The target is the replication initiation protein RepC from Erythrobacter donghaensis, or possibly one domain of it: MTRKEAHLLFTSGREFIPATDDHQDWIIAACDIGKKLNINPRLMAKGFETLGIEQMLWGLHIVQWRVTEGMIDKNAGAYFNGMLRKAQTNELDLDRTIWGIRTEMGLRN

The starting binder is a nanobody of 122 residues: QVQLVESGGGLVQAGGSLRLSCAASGRDFEIRGMGWFRQAPGKERDIVAAIVFVMGLTYYADSVKGRFTISRDNAKNTVYLQMNSLKPEDTAVYYCNARAQRPGSTPLEKSWGQGTQVTVSS

Here is the predicted structure of the unmutated complex.
């Protein structure tokens, strides 16, 4: 997932796409999403440890997008924690999730 | 523009401790995060630790986890790096970094300190 691809996919979260590929800017953008979604700081720290910076950012963008589209309930932290549990068991596949979102966007036309 | 003033470097024996400080000053900016990077001779500048101001979230390179602690003075744009159990491989120039945002600007502006030498003797 590139920043360009993210701009096309996450139309409701473009404000959280970093302007550069600098990982420090990515950490800050991820924290901005976490603040908006009211995800507690302890869970955010666990996310960075589990996913690393890149998957953390795109994972949070997925959560933010799904919340905005009305696809998950109002507990974004619980959804994100579920994502982390899948990552810890090697069951998380963000590329597959992104493909699913693209399909949903195409079906909405 | 943000100005950064580092202090606290020096020479220490292996197993010892040092505390680095970095004070940020400037106007018309919101500091979004600060961190420490280090550069050993012949190597690239690598992140050591960072703190994000919006959530107080900290981040550490694997090589320093459990030994180094980054902290922030809540009332000031000042961060500290407490370095414990120092090893010769921690020898490097340590740079403070800040990421700041002008009102209405999307890109974060990066500022660097001049660096402070940390030397850990065996």
């Amino acid at each position: 997932m590139t920043r360009k691809e993210a701009h096309l996919l996450f139309t409701s979260g473009r404000e959280f796409i970093p302007a550069t590929d600098d990982h420090q800017d990515w950490i800050i953008a991820a924290c901005d999403i976490g603040k908006k979604l009211n995800i507690n700081p302890r869970l955010m720290a666990k996310g960075f440890e589990t996913l690393g910076i890149e998957q953390m950012l795109w994972g949070l963008h997925i959560v933010q997008w799904r919340v905005t589209e009305g696809m998950i309930d109002k507990n974004a932290g619980a959804y994100f924690n579920g994502m982390l549990r899948k990552a810890q068991t090697n069951e998380l596949d963000l590329d597959r999730t992104i493909w699913g979102i693209r399909t949903e966007m195409g079906l909405r036309n | 523009q943000v100005q950064l003033v580092e202090s606290g470097g020096g020479l220490v024996q292996a197993g010892g401790s040092l505390r680095l400080s970095c004070a940020a000053s400037g106007r018309d900016f919101e500091i979004r995060g600060m961190g420490w990077f280090r550069q050993a001779p012949g190597k690239e500048r690598d992140i050591v630790a960072a703190i994000v101001f919006v959530m107080g979230l900290t981040y550490y390179a694997d090589s320093v986890k459990g030994r180094f602690t980054i902290s922030r003075d809540n009332a000031k744009n000042t961060v500290y790096l407490q370095m414990n159990s120092l090893k010769p491989e921690d020898t490097a120039v340590y740079y403070c970094n800040a990421r700041a945002q002008r009102p209405g600007s999307t890109p974060l502006e990066k500022s660097w300190g001049q660096g402070t030498q940390v030397t850990v003797s065996s």

The site is mostly helical. On the target, D22, D25 and D32 supply negative charge, while I27, I28, C31, P41, M44, A45 and F48 offer a largely nonpolar surface. Numbering runs sequentially along each chain and follows no antibody scheme. All structures and outcomes here are computed, and none has been measured. Each mutant is built from the best design so far, the baseline, and compared with it.

The binder's M55, in CDR2, rests against target C31, G34, P41 and M44. Does M55F make the binder less effective? Yes, it is predicted to. The ring keeps those partners and adds target K35, but binder L57 loses touch with target C31. A rigid ring may disturb its neighbors where a flexible methionine does not.

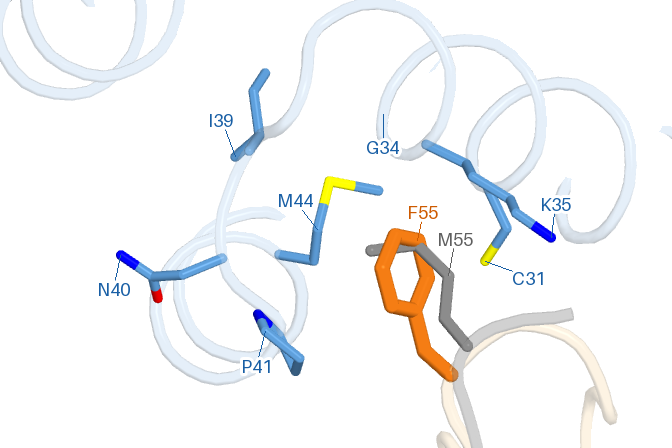
M55F is shown with the old side chain in gray, the new one in orange, and target C31, G34, K35, P41 and M44 in blue. Only one of the repeated predictions is pictured each time, with dashes for its possible hydrogen bonds; the description keeps to bonds found in a majority of the models.

In CDR1, binder R32 lies against target I28 and forms a salt bridge with D32, while binder V54 meets target C31 and K35. What should we expect from R32Q with V54L? Binding is likely much impaired, and no reliable bound structure emerges. Neutral glutamine cannot keep the salt bridge, and leucine may crowd the helix, but either swap could be responsible.

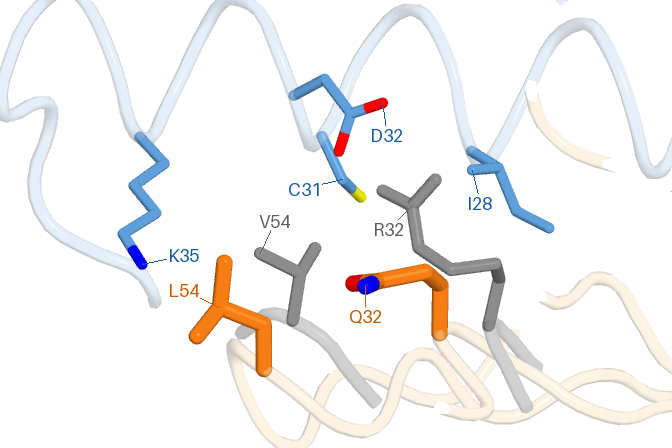
R32Q and V54L appear beside target I28, C31, D32 and K35.

Binder V54 and M55 together cover the target from C31 across to M44. Should we prioritize V54P with M55F? No, predicted binding falls steeply, and the complex cannot be modelled with confidence. Since M55F alone costs less, proline probably adds to the damage, perhaps by restricting the CDR2 backbone.

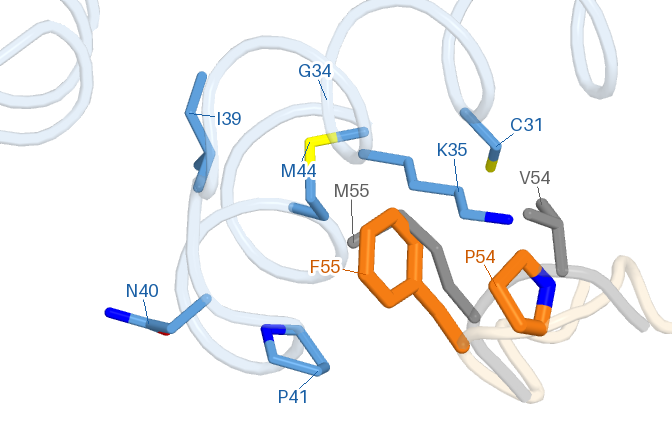
V54P and M55F are drawn with target residues including C31, K35, P41 and M44.

The binder's L108, in CDR3, leans on target D25 and I28. Does the nanobody attach better after L108G? No, it is expected to attach less well. Glycine only grazes target A19. Binder N97 gains a hydrogen bond to target Q24, and binder R99 settles against target D25, but these apparently do not replace the surface that leucine covers.

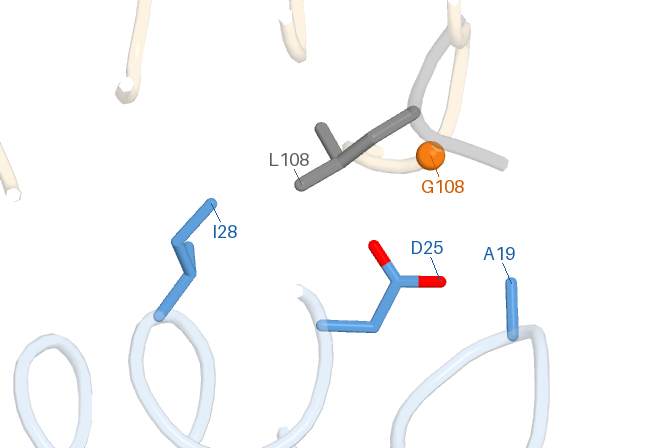
L108G is shown near target A19, D25 and I28.

Return to binder R32, paired with target D32, and binder M55, beside target P41 and M44. True or false: R32K with M55F strengthens binding? True, predicted binding improves, and this mutant becomes the baseline. Lysine keeps the salt bridge and the contact with target I28, and phenylalanine again adds target K35. Only R32K separates this design from the weaker M55F mutant, so lysine helps in this setting. Its shorter chain may fit more easily, though its unchanged partners do not explain the gain.

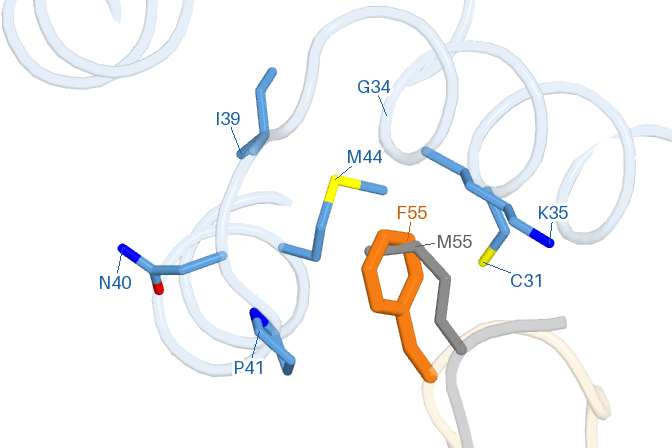
The M55F swap is seen among target C31, G34, K35, P41 and M44.

Binder V52, in CDR2, now sits against target I27, I28 and C31. Is the binder less effective with V52M? Yes, according to the prediction. Methionine holds target I27 and I28 but loses C31, which suggests that a long side chain fits poorly this close to the helix.

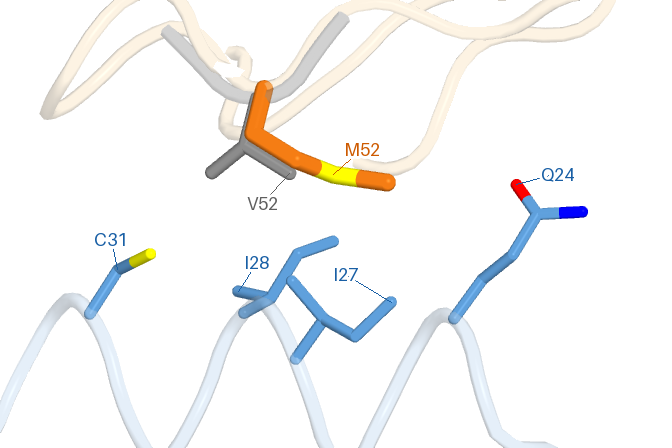
V52M appears with target Q24, I27, I28 and C31.

Binder T58, also in CDR2, makes no consistent contact with the target. What is the expected outcome of T58A? Binding is likely comparable to the baseline, which keeps its threonine. Alanine makes no lasting contact either, so this side chain probably contributes little to the interface.

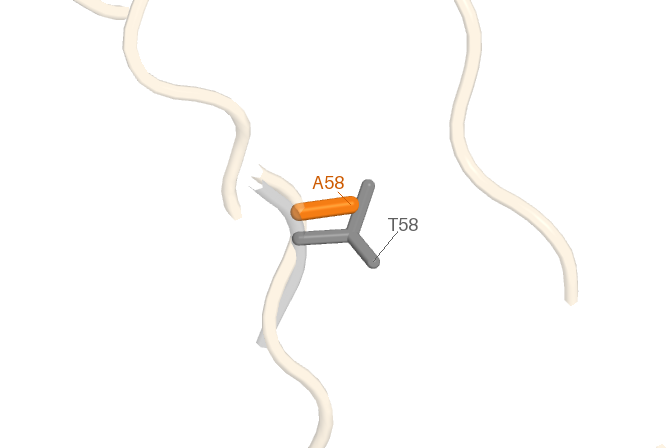
T58A is shown with no target residue close enough to draw.

The binder's F55 spreads over target C31, G34, K35, P41 and M44. Does F55T deserve priority among binders to make? No, computed binding drops sharply, leaving no dependable picture of the complex. Threonine is short and polar, and presumably cannot cover this broad patch.

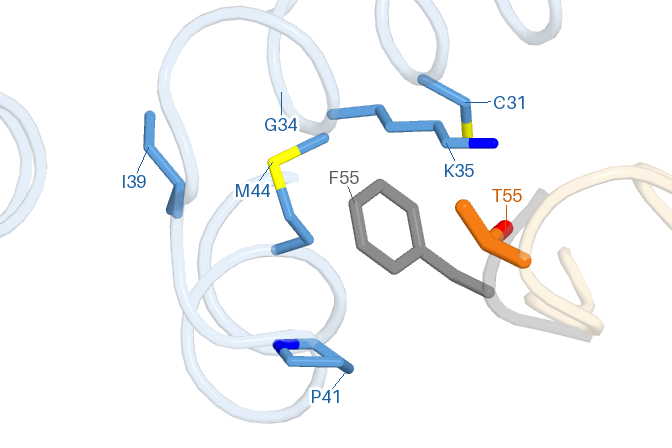
F55T is drawn beside target C31, G34, K35, I39, P41 and M44.

Take the same binder ring, on the same patch. Would F55Y make the nanobody hold on better? No, it is predicted to hold about as before, and F55 stays. Tyrosine keeps the ring's contacts and adds hydrogen bonds to the target backbone at G34, K35 and I39. A hydroxyl must give up water to make such bonds, and that cost may cancel their benefit.

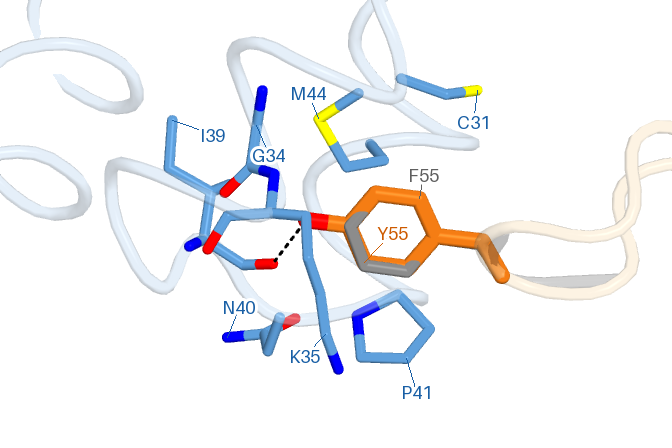
F55Y is seen with target C31, G34, K35, I39, P41 and M44.

Binder K32 touches target I28 and pairs with D32, while binder A50, in CDR2, just brushes target Q24. True or false: K32L with A50S tightens binding? False; predicted binding is far weaker, and the binder's placement is uncertain. Losing the positive charge opposite target D32 is a plausible cause, although the serine's share cannot be separated out.

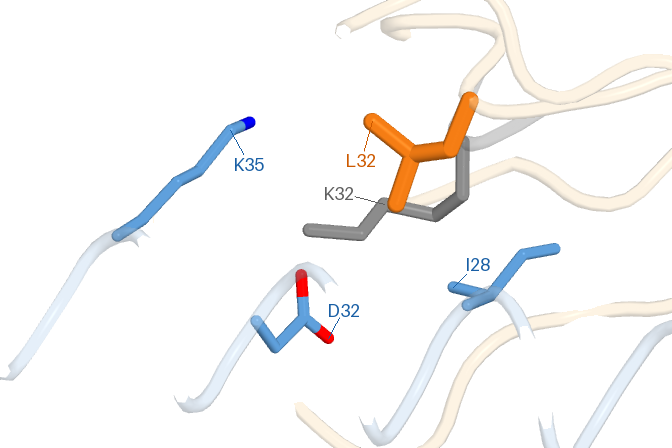
K32L appears near target I28, D32 and K35.

In the current baseline, the CDR2 residue L57 contacts target A45 and F48. Does L57I render the binder less effective? No, it is predicted to be more effective, and the swap joins the baseline. Isoleucine keeps both partners and also reaches target I27 and C31. The two side chains are the same size, so the gain probably comes from shape, with a branch nearer the backbone fitting better between the target's helices.

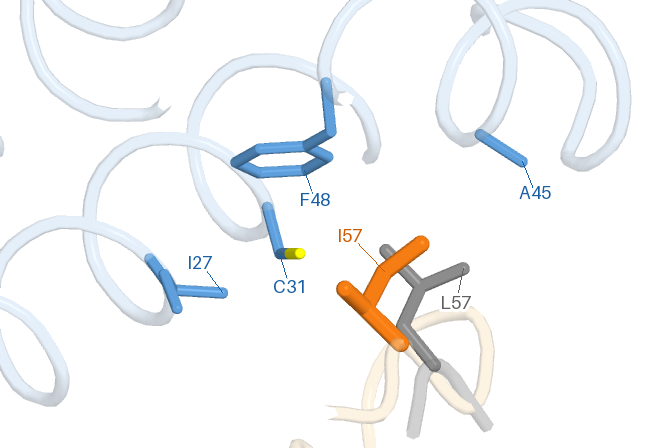
L57I is shown among target I27, C31, A45 and F48.

The binder's R99, in CDR3, forms salt bridges with target D22 and D25 and lies along Q24 and I28. Binder V52 meets target I27, I28 and C31. How should V52I with R99M fare? Binding is likely impaired. Isoleucine keeps valine's partners, and methionine still touches target Q24 and I28, but the salt bridges from position 99 are gone. Contacts also shift elsewhere: binder Y59 gains target I27, for example, while binder L108 loses target D25. The missing charge is the natural suspect, though extra bulk at 52 may also count.

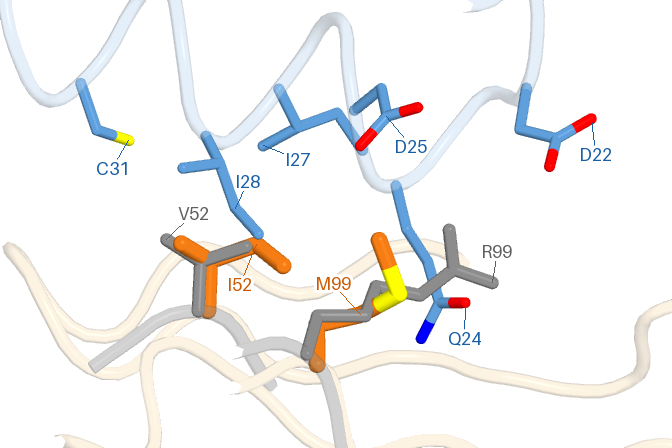
V52I and R99M are drawn with target D22, Q24, D25, I27, I28 and C31.

Binder V54 touches target C31 and K35, and binder F55 covers the patch running from there to target M44. Should we favor making V54T with F55M? There is no particular reason to; predicted binding is about the same, and the baseline stands. Threonine only skims target C31, D32 and K35, methionine keeps the ring's partners, and binder I57 trades target I27 for M44. Methionine thus seems a workable cover for this patch, although the two swaps could have offsetting effects.

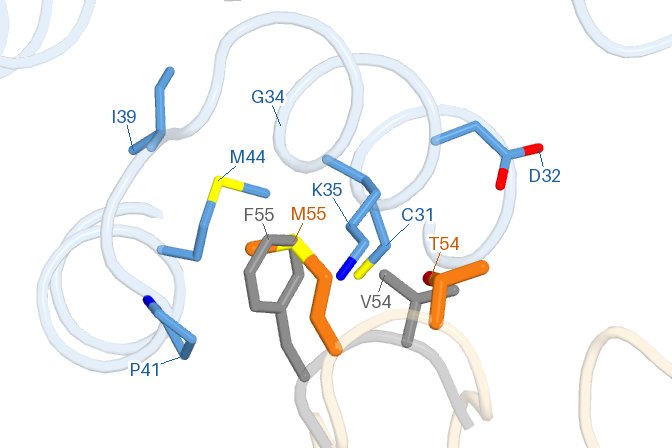
V54T and F55M appear beside target C31, D32, G34, K35, P41 and M44.

Consider again binder V52, against target I27, I28 and C31. Does the nanobody attach better after V52T? Yes, it is expected to, and this mutant becomes the baseline. Threonine retains only target C31, while binder Y59 gains target I27. Threonine resembles valine with a hydroxyl in place of one methyl, which may let the loop settle differently. The contacts alone do not clearly account for the improvement.

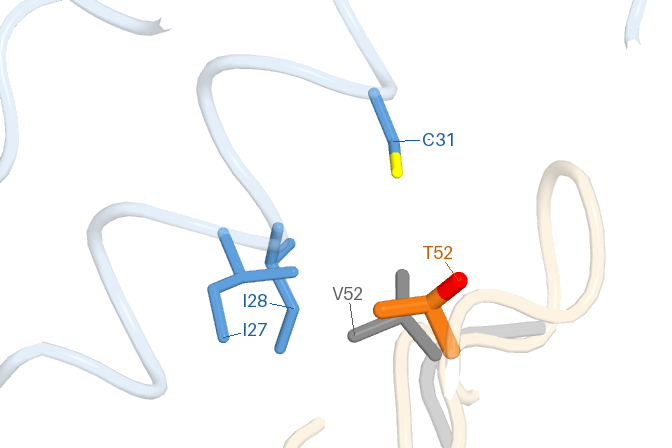
V52T is seen with target I27, I28 and C31.

Binder K32 still lies against target I28 and bridges to D32. True or false: K32F strengthens binding? False; computed binding gets far weaker, with no trustworthy bound arrangement. This swap stands alone, so the loss belongs to position 32. The likely reason is that a bulky, uncharged ring cannot partner the target's aspartate.

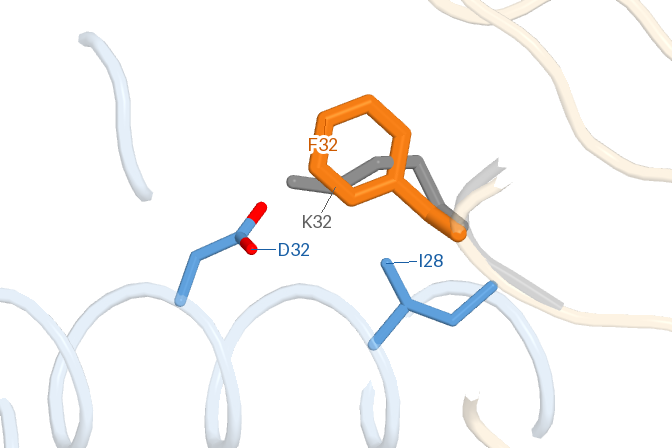
K32F is laid onto the earlier design's pose, next to target I28 and D32.

Binder I57 now nestles among target I27, C31, M44, A45 and F48, and binder V54 meets target C31 and K35. What do we expect of V54T with I57R? Binding is likely much poorer than the baseline's, and no convincing complex is predicted. V54T is tolerated alongside F55M, so suspicion falls on arginine, which would push a long, charged side chain into a nonpolar hollow. It is not tested alone, however.

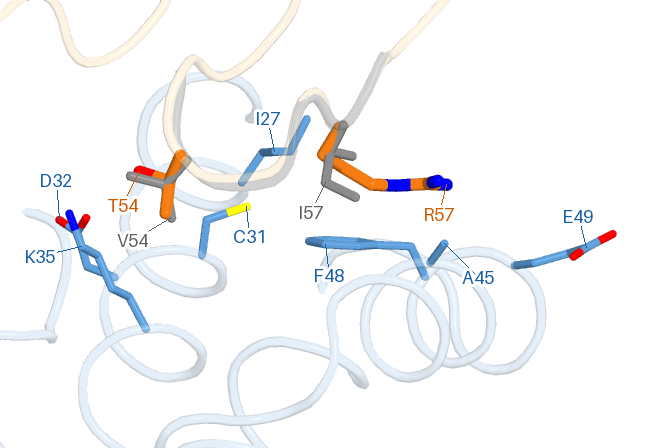
V54T and I57R are shown with target I27, C31, D32, K35, A45, F48 and E49.

The best design overall carries R32K, V52T, M55F and L57I, and is predicted to bind far better than the start, with a confidently modelled interface: QVQLVESGGGLVQAGGSLRLSCAASGRDFEIKGMGWFRQAPGKERDIVAAITFVFGITYYADSVKGRFTISRDNAKNTVYLQMNSLKPEDTAVYYCNARAQRPGSTPLEKSWGQGTQVTVSS

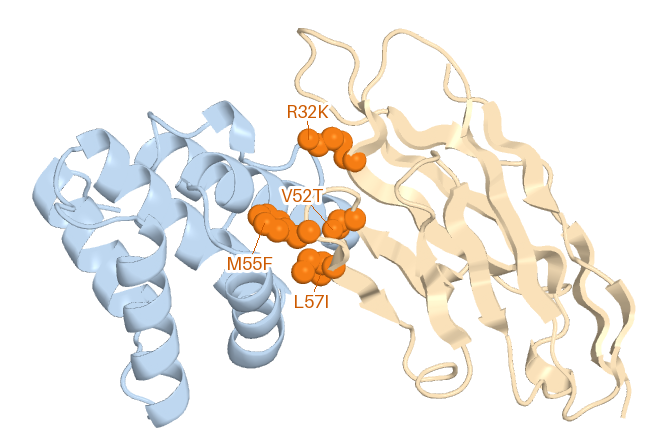
The whole final complex shows the target in pale blue and the binder in pale orange, with the side chains that differ from the start as orange spheres.

What, then, does this target want? The predictions favor positive charge facing its aspartates: binder K32 opposite target D32, and binder R99 and K110 opposite target D22 and D25. Every mutant that removes the charge at 32 or 99 fares worse, though only K32F does so without a second swap.

On the nonpolar surface, they favor a closely fitted CDR2. That means a large side chain at binder position 55 (phenylalanine, tyrosine or, depending on context, methionine), isoleucine at 57, and a small branched residue at 52, with threonine the best of those tried. Binder V54, Y59 and L108 extend the contact surface, while T58 seems to matter little.

The predictions argue against threonine at binder position 55, methionine at 52 and glycine at 108. Less certainly, because they come in paired swaps, they also disfavor proline at 54 and arginine at 57. Added hydrogen bonds bring no automatic gain here; what the predictions reward appears to be matched charge and well-fitted shape.